Scientist: The target is a YCII-related domain-containing protein: MSTSAPQTPTKLIVLAAFVRDEEGELRPAFEPQECQSEIQAKHRAMLMASGGAYAGVLSWWREADLINGEFGEPVEIYRWGEVPEME

The starting nanobody, numbered sequentially along its chain, is: EVQLVESGGGVVQPGGSLRLSCAASGFTAGTYAIYWYRQAAGIERELIASIRTSDSRKYVDSVKGRFTISRDNSENTMYLQMNSLRAEDTGLYYCATIEVVFLHPEKVWGQGTLVTVSS

Predicted structure:
């Protein structure tokens, strides 16, 4: 019946990791991944940071309007090492 | 980089079934949530189903019990199984995702596949 608004403004919670390529450019190590919660995202980010495989690790969230494809400002969850600027 | 291509639409009688596919390229299945939308003529596009990276599934009330969203990570393909179709289900069906490049989320849409439910 009423279908125009899913119940969410949704948090889009993202975990990303970065490496330097052969030219010294900072690149994603893998496709950024959605996490289920800020707690999960922070925990996974800290494990990645301690593991030694990445130059940088970053986790953030944004409010997301899934109908209109609009996103709020990023809110940092965890940062370690070399990461792109959040803007 | 991310591309989505829907298929499986067609003409079907009320009460019938169709299975829509959303073939993905440029990303690994399971990395992002997948969404199905539909749009009937003269009506705003409606989000009807989603599947999150955790396999959590949500549906709008008008399709609950009739539609099932799923994915096959080995085929990098997502599906919408539509049963007990009704005339009001007629429309253009899109799959969509949110691609994140560095810190920048972007909505990515397929081109759509047409479903016509008519007697």
């Amino acid at each position: 019946m009423s279908t125009s608004a899913p119940q969410t403004p949704t948090k889009l919670i993202v975990l990303a990791a970065f490496v330097r390529d052969e030219e010294g450019e900072l690149r994603p190590a893998f496709e950024p991944q959605e996490c289920q919660s800020e707690i999960q995202a922070k925990h996974r980010a800290m494990l990645m940071a301690s593991g030694g495989a990445y130059a940088g690790v970053l986790s953030w969230w944004r409010e997301a309007d899934l109908i209109n494809g609009e996103f709020g400002e990023p809110v940092e969850i965890y940062r370690w090492g070399e990461v792109p600027e959040m803007e | 980089e991310v591309q989505l291509v829907e298929s499986g639409g067609g003409v079907v009688q009320p009460g019938g079934s169709l299975r829509l596919s959303c073939a993905a390229s440029g990303f690994t299945a399971g990395t992002y949530a997948i969404y199905w939308y539909r749009q009937a003529a003269g009506i705003e596009r409606e989000l009807i189903a989603s599947i999150r990276t955790s396999d959590s599934r949500k549906y709008v009330d008008s399709v609950k019990g009739r539609f099932t969203i799923s994915r096959d990570n080995s085929e990098n393909t997502m599906y919408l199984q539509m049963n007990s179709l009704r005339a009001e289900d007629t429309g253009l069906y899109y799959c969509a995702t949110i691609e994140v490049v560095f810190l920048h989320p972007e909505k990515v849409w397929g081109q759509g596949t047409l479903v016509t439910v008519s007697s």

Colleague: Every structure and binding outcome here is computed rather than measured.

Scientist: What's the predicted binding outcome of changing the binder's leucine 103 to glutamine, in CDR3?

Colleague: An improvement, so it carries forward. Leu103 rests against the target's Leu58, Pro84 and Met86, with a backbone hydrogen bond to Arg62. Glutamine keeps all but Pro84, and both touches and hydrogen-bonds to target Trp60. That polar partner in a greasy patch may explain the gain. Elsewhere, binder Ile98 reaches target Leu12, while binder Phe102 leaves target Pro28.

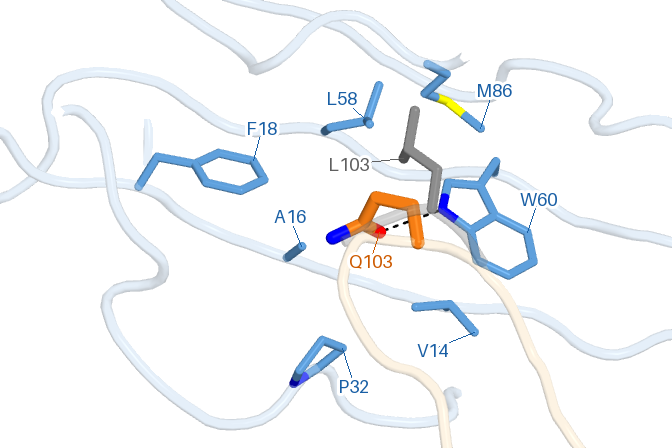
Leucine 103 to glutamine, with the old side chain gray, the new one orange, and target residues including Leu58, Trp60 and Met86 blue. Dashes in these pictures mark polar contacts in a single prediction; only those that persist from model to model count as bonds in the text.

Scientist: If we change lysine 107 to leucine, also in CDR3, do we lose affinity?

Colleague: No, we're predicted to gain it, and Leu107 joins Gln103 in the best design so far. Lysine hydrogen-bonds to the backbone of target Leu66 and lies against Gly69. Leucine gives up the bond but nestles against both residues, which suggests that nonpolar contact suits this spot better than a charged tip.

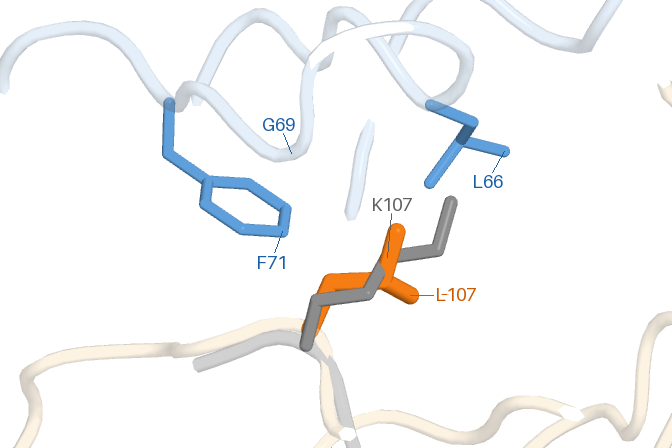
Lysine 107 to leucine, with target Leu66, Gly69 and Phe71.

Scientist: Is threonine 31 to leucine, in CDR1, expected to keep, gain or lose binding?

Colleague: Likely to keep it, with no gain, so Thr31 stays. Both residues touch target Gln33 and make a backbone-to-backbone hydrogen bond with Glu34. Leucine adds contact with target Glu31, but binder Thr28 loses its backbone bond to that residue, so the effects may cancel.

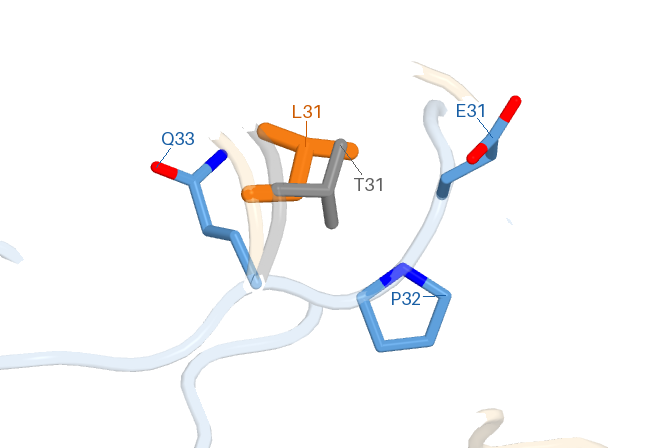
Threonine 31 to leucine, with target Glu31, Pro32 and Gln33.

Scientist: Which direction does binding move with threonine 28 to lysine in CDR1, plus isoleucine 98 to leucine in CDR3?

Colleague: Sharply downward in the prediction, so neither is kept. Thr28 hydrogen-bonds to target Glu31 through backbone and side chain, whereas lysine finds no lasting partner. Binder Thr31 and Tyr32 also lose contacts along target Gln33 and Glu34. Leu98 retains the target's Leu12 and Phe71 and adds Leu66. The loosened CDR1 is a plausible cause, but this step doesn't separate the replacements.

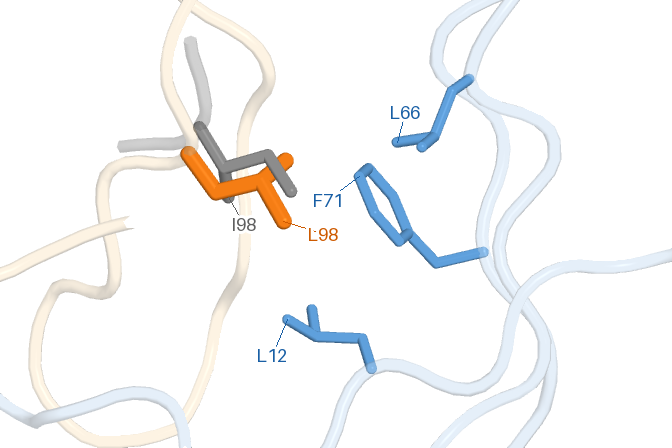
Isoleucine 98 to leucine, with target Leu12, Leu66 and Phe71.

Scientist: I'm curious whether tyrosine 32 to histidine in CDR1, with proline 105 to threonine in CDR3, holds the target more firmly than the best design so far.

Colleague: No, far less firmly as modelled, and both are dropped. Tyr32 lies against the target's Leu12, Pro32, Gln33 and Glu34 and bonds to the Pro32 backbone; histidine only grazes Glu31. Pro105 fits among target Leu12, Trp60, Arg62 and Phe71; threonine adds a hydrogen bond to Arg62 but loses Leu12 and Trp60. Binder Thr31 and Ala33 also lose their backbone bonds to target Glu34. Despite some new contacts nearby, either loop could account for the fall.

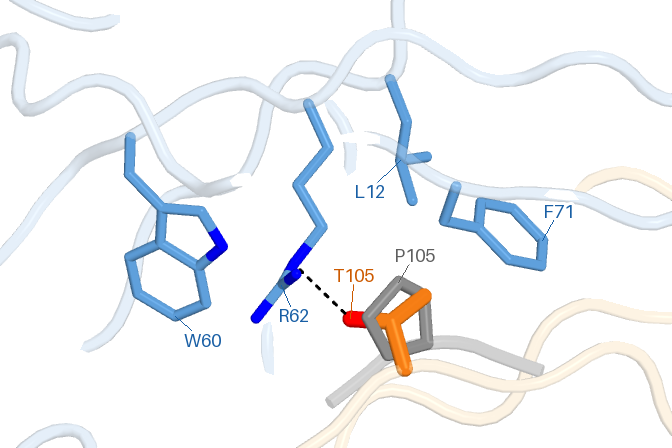
Proline 105 to threonine, with target Leu12, Trp60, Arg62 and Phe71.

Scientist: What's the outcome of phenylalanine 27 to leucine in CDR1, together with glutamine 103 to arginine?

Colleague: A reduction in predicted binding, so neither stays. Either residue at 27 only brushes target Glu31. Arg103 reaches the target's Met86 and bonds to the Pro84 backbone, but loses the Trp60 hydrogen bond and brings its positive charge near target Arg79. Those changes could be the cost, though Leu27 may contribute.

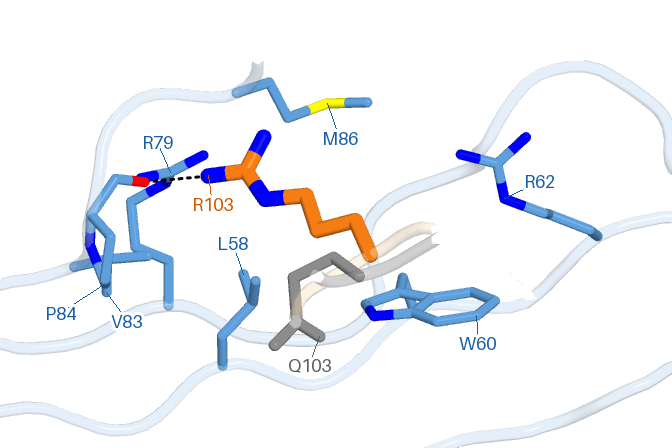
Glutamine 103 to arginine, with target residues including Trp60, Arg79 and Pro84.

Scientist: If we change threonine 53 to isoleucine, in CDR2, do we lose affinity?

Colleague: No, predicted affinity holds level, and Thr53 stays. Its hydrogen bond to target Gln36 gives way to isoleucine's nonpolar contact with the same residue, apparently an even trade.

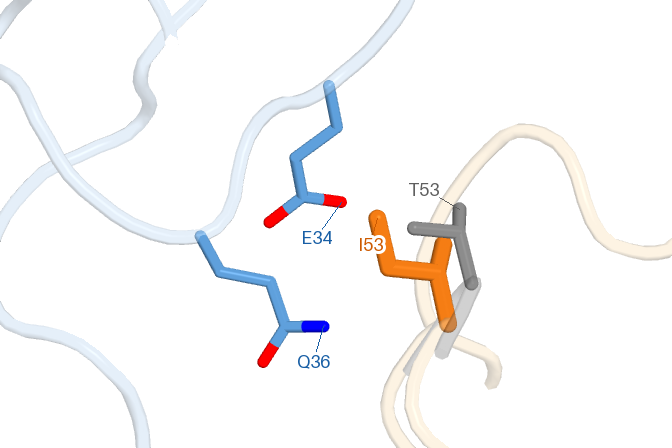
Threonine 53 to isoleucine, with target Glu34 and Gln36.

Scientist: Should we expect tyrosine 32 to isoleucine to keep, gain or lose binding?

Colleague: It's predicted to keep it, and Tyr32 remains. Isoleucine touches target Glu34 but gives up Leu12, Pro32 and Gln33, along with the bond to the Pro32 backbone. The contacts don't explain why that costs so little, but the ring seems dispensable.

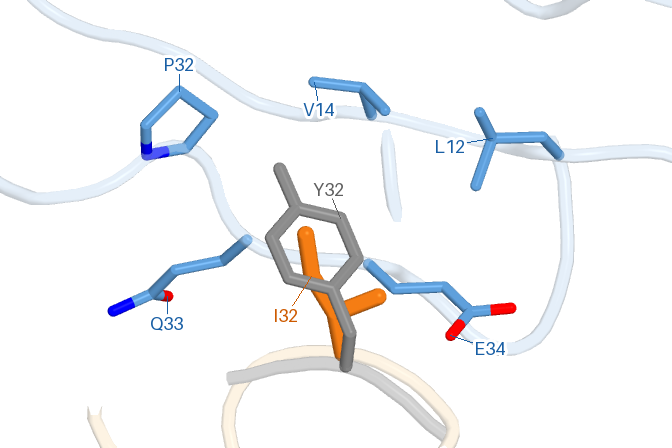
Tyrosine 32 to isoleucine, with target Leu12, Val14, Pro32, Gln33 and Glu34.

Scientist: Which way does binding move with isoleucine 98 to methionine?

Colleague: Downward, by the prediction, so Ile98 stays. Both side chains meet the target's Leu12 and Phe71, so the partners alone offer no explanation. Perhaps stiff, branched isoleucine fits that surface better than flexible methionine.

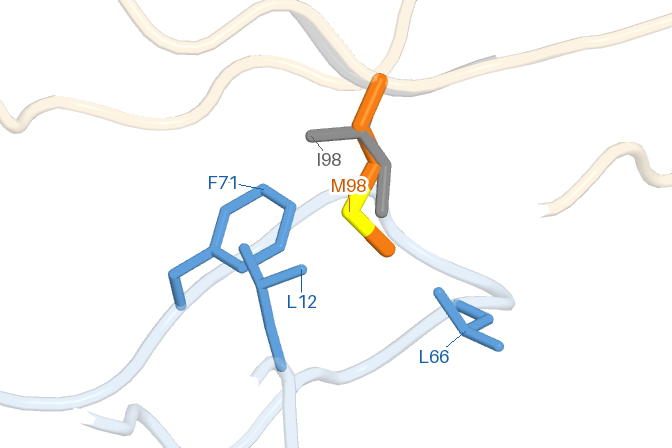
Isoleucine 98 to methionine, with target Leu12, Leu66 and Phe71.

Scientist: Does tyrosine 32 to phenylalanine, with glutamate 106 to lysine in CDR3, leave the target bound more firmly?

Colleague: Yes, more firmly as computed, and both enter the best design so far. Without the hydroxyl, Phe32 loses the bond to the target's Pro32 backbone, but it keeps the ring's contacts and adds Val14. Binder Thr31 slips off target Gln33. Position 106 only skims target Phe71 either way, though reversing its charge could act at a distance. Neither replacement can take the credit alone.

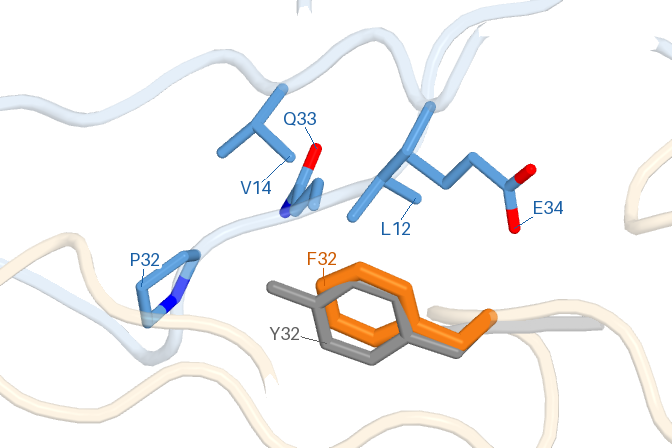
Tyrosine 32 to phenylalanine, with target Leu12, Val14, Pro32, Gln33 and Glu34.

Scientist: What's the outcome of returning phenylalanine 32 to tyrosine while changing glutamate 99 to asparagine in CDR3?

Colleague: A large reduction in predicted binding, so Phe32 and Glu99 stay. Tyrosine regains the bond to the target's Pro32 backbone but loses Val14 and Gln33, and binder Arg52 loses its bond to target Gln36. Neither residue at 99 has a steady target partner. Since tyrosine serves adequately in earlier designs, Glu99 may matter indirectly, perhaps by shaping the loop, but this step doesn't isolate it.

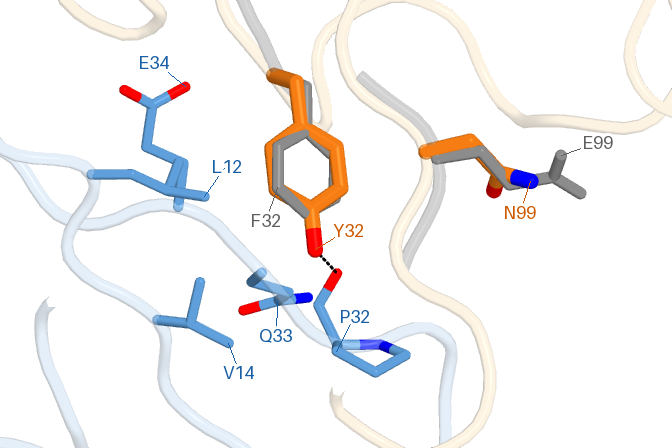
Phenylalanine 32 to tyrosine and glutamate 99 to asparagine, with target residues including Val14, Pro32 and Gln33.

Scientist: If we change proline 105 to glutamine, do we lose affinity?

Colleague: Yes, predicted affinity falls steeply, so proline stays. Glutamine still meets the target's Leu12, Arg62 and Phe71, but hydrogen-bonds to Trp60 instead of resting against it. Binder Val100 gains contact with that tryptophan, while binder Gln103 loses its bond to it and binder Arg52 loses its bond to target Gln36. Proline's compact ring probably both fills this site and steadies CDR3, which would also fit the step containing Thr105.

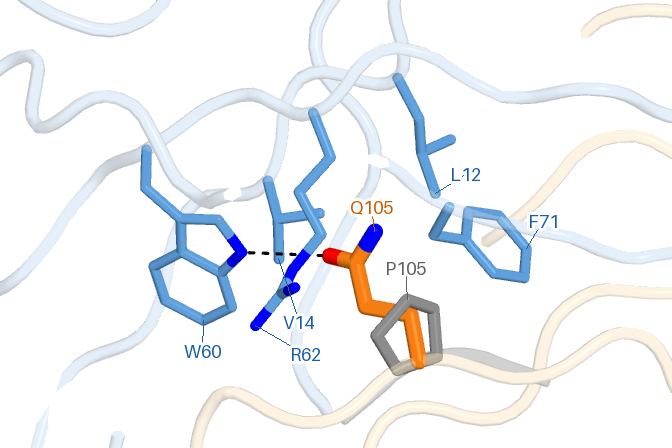
Proline 105 to glutamine, with target Leu12, Val14, Trp60, Arg62 and Phe71.

Scientist: Is serine 50 to leucine, in CDR2, expected to keep, gain or lose binding?

Colleague: Likely to keep it, so Ser50 remains. Serine makes no lasting contact, while leucine reaches target Thr8. That extra touch near the target's N-terminus appears to add little.

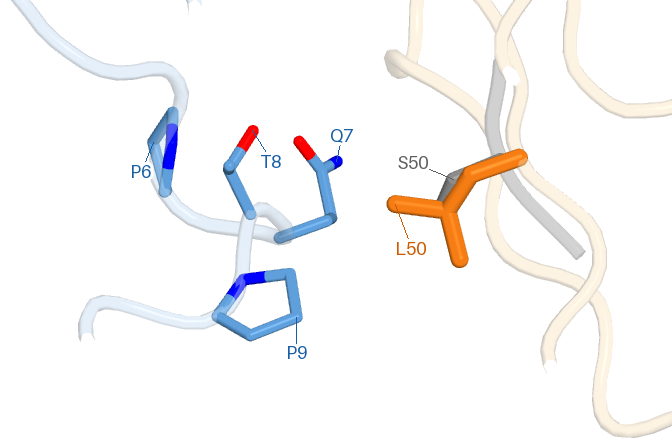
Serine 50 to leucine, with target Pro6, Gln7, Thr8 and Pro9.

Scientist: Where does binding move with tyrosine 35 to histidine in CDR1, plus lysine 106 to isoleucine?

Colleague: Nowhere; the prediction stays flat, and neither is adopted. Tyr35 leans on target Leu66, which the smaller histidine hardly reaches. Ile106, like lysine, only grazes target Phe71. Both positions seem tolerant, unless opposing effects cancel.

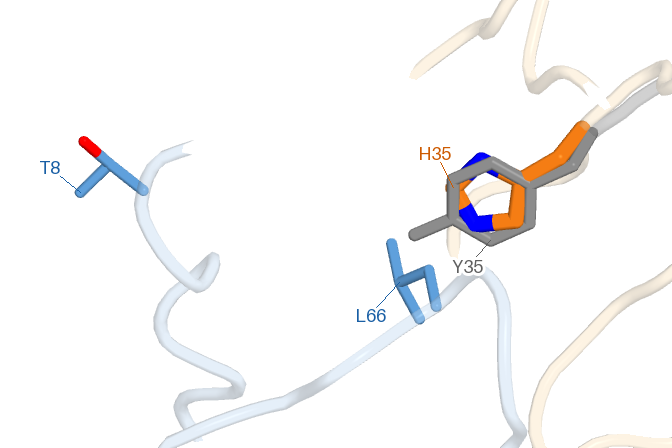
Tyrosine 35 to histidine, with target Thr8 and Leu66.

Scientist: I'm curious whether valine 100 to tyrosine, in CDR3, holds the target more firmly than the best design so far.

Colleague: No, less firmly as modelled, so Val100 stays. Valine touches target Pro32, and tyrosine adds Leu12, Val14 and Trp60, with a hydrogen bond to the last. But binder Phe32 loses target Val14 and Gln33, and binder Gln103 leaves target Leu58 while gaining bonds to the backbones of Glu85 and Glu87. The large ring may win its contacts by crowding its neighbours.

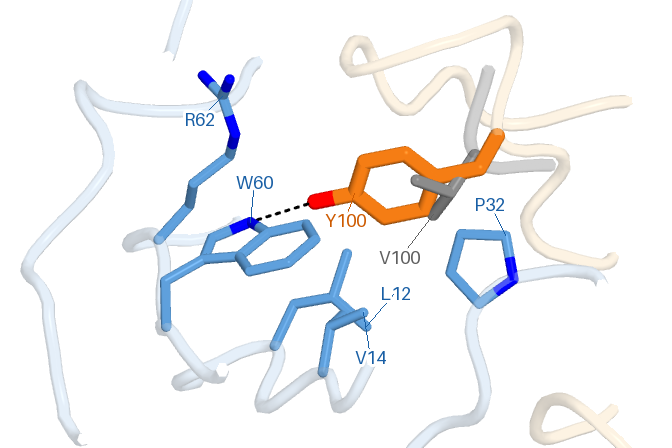
Valine 100 to tyrosine, with target Leu12, Val14, Pro32, Trp60 and Arg62.

Scientist: What's the outcome of threonine 53 to lysine with serine 54 to leucine, both in CDR2?

Colleague: No meaningful shift in predicted binding, so neither carries forward. Thr53 hydrogen-bonds to target Gln36, and Ser54 sits against it. Lys53 merely brushes target Gln33 and Gln36, Leu54 has no steady partner, and binder Thr31 loses its backbone bond to target Glu34. These contacts seem to bear little load.

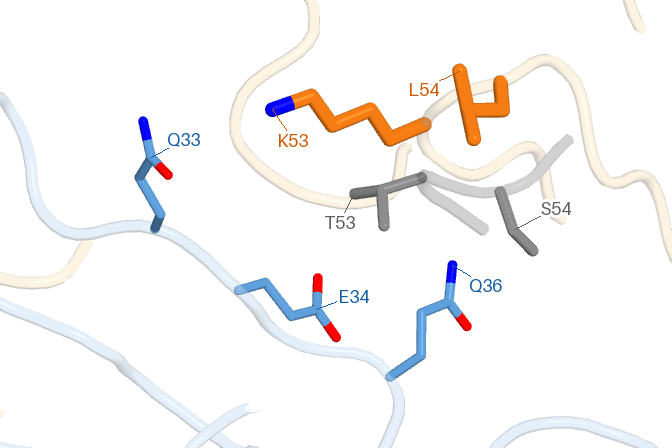
Threonine 53 to lysine and serine 54 to leucine, with target Gln33, Glu34 and Gln36.

Scientist: If we change arginine 52 to leucine, also in CDR2, do we lose affinity?

Colleague: No, computed affinity is about the same, and Arg52 stays. Its hydrogen bond to target Gln36 gives way to a glancing contact. The bond may be worth little because water can substitute for it.

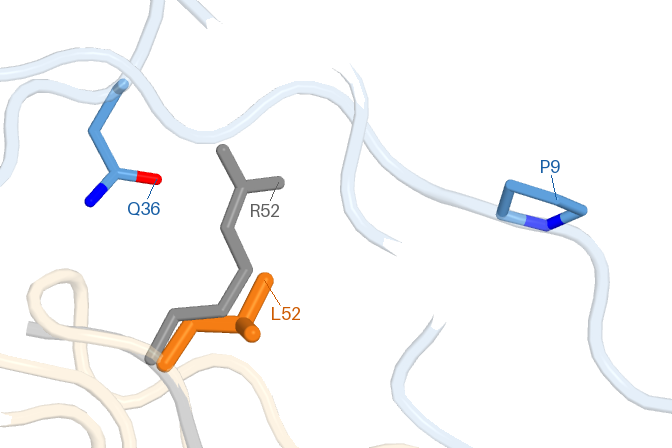
Arginine 52 to leucine, with target Pro9 and Gln36.

Scientist: And is arginine 52 to threonine expected to keep, gain or lose binding?

Colleague: Likely to keep it, leaving the best design so far unchanged. Threonine loses the hydrogen bond and scarcely reaches target Gln36, and binder Ser54 loses its contact there too. That again suggests Gln36 is a minor partner.

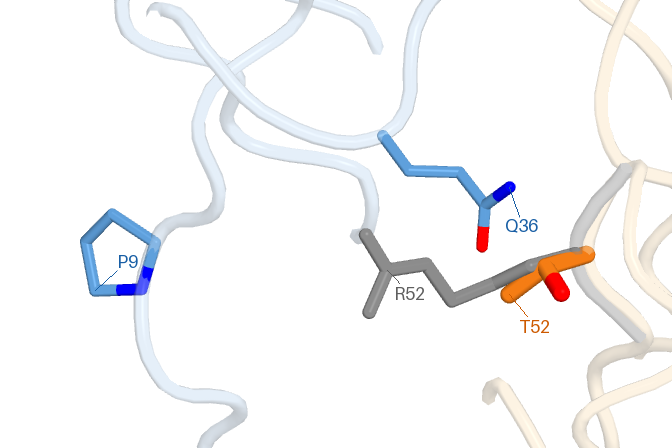
Arginine 52 to threonine, with target Pro9 and Gln36.

Scientist: Which design is best overall?

Colleague: The one combining tyrosine 32 to phenylalanine, leucine 103 to glutamine, glutamate 106 to lysine and lysine 107 to leucine. It's predicted to bind far better than the start, with moderate confidence in the modelled interface. Its sequence is: EVQLVESGGGVVQPGGSLRLSCAASGFTAGTFAIYWYRQAAGIERELIASIRTSDSRKYVDSVKGRFTISRDNSENTMYLQMNSLRAEDTGLYYCATIEVVFQHPKLVWGQGTLVTVSS

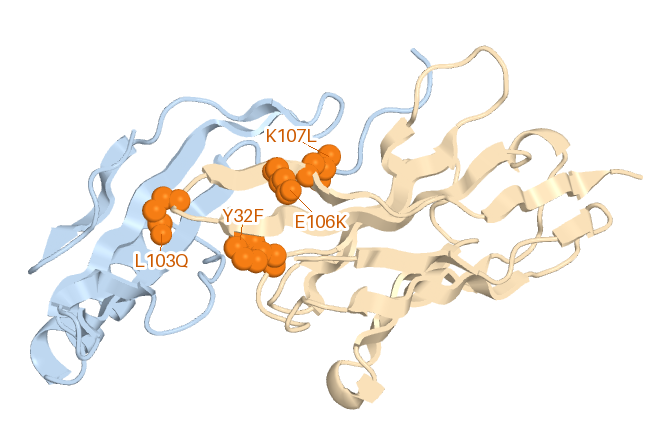
The whole final complex, with the target pale blue, the binder pale orange and side chains that differ from the start as orange spheres.

Scientist: So what does this target want from a binder?

Colleague: The predictions favor compact nonpolar CDR3 side chains against the target's strands: binder Ile98 on target Leu12 and Phe71, and binder Pro105 on those residues plus Trp60 and Arg62. They favor a neutral hydrogen-bonding glutamine at 103 beside target Trp60, and leucine at 107 against target Leu66 and Gly69. In CDR1 they favor staying close to target Glu31 through Glu34, with a hydrophobic residue at binder position 32, best as Phe32 paired with Lys106. The CDR2 positions tried are tolerant.

They argue against glutamine at 105, methionine at 98 and a bulky ring at 100. Paired steps also suggest avoiding a positive charge at 103 and leaving binder Thr28 and Glu99 alone. Extra contacts alone don't ensure better predicted binding, especially when they displace a neighbour's.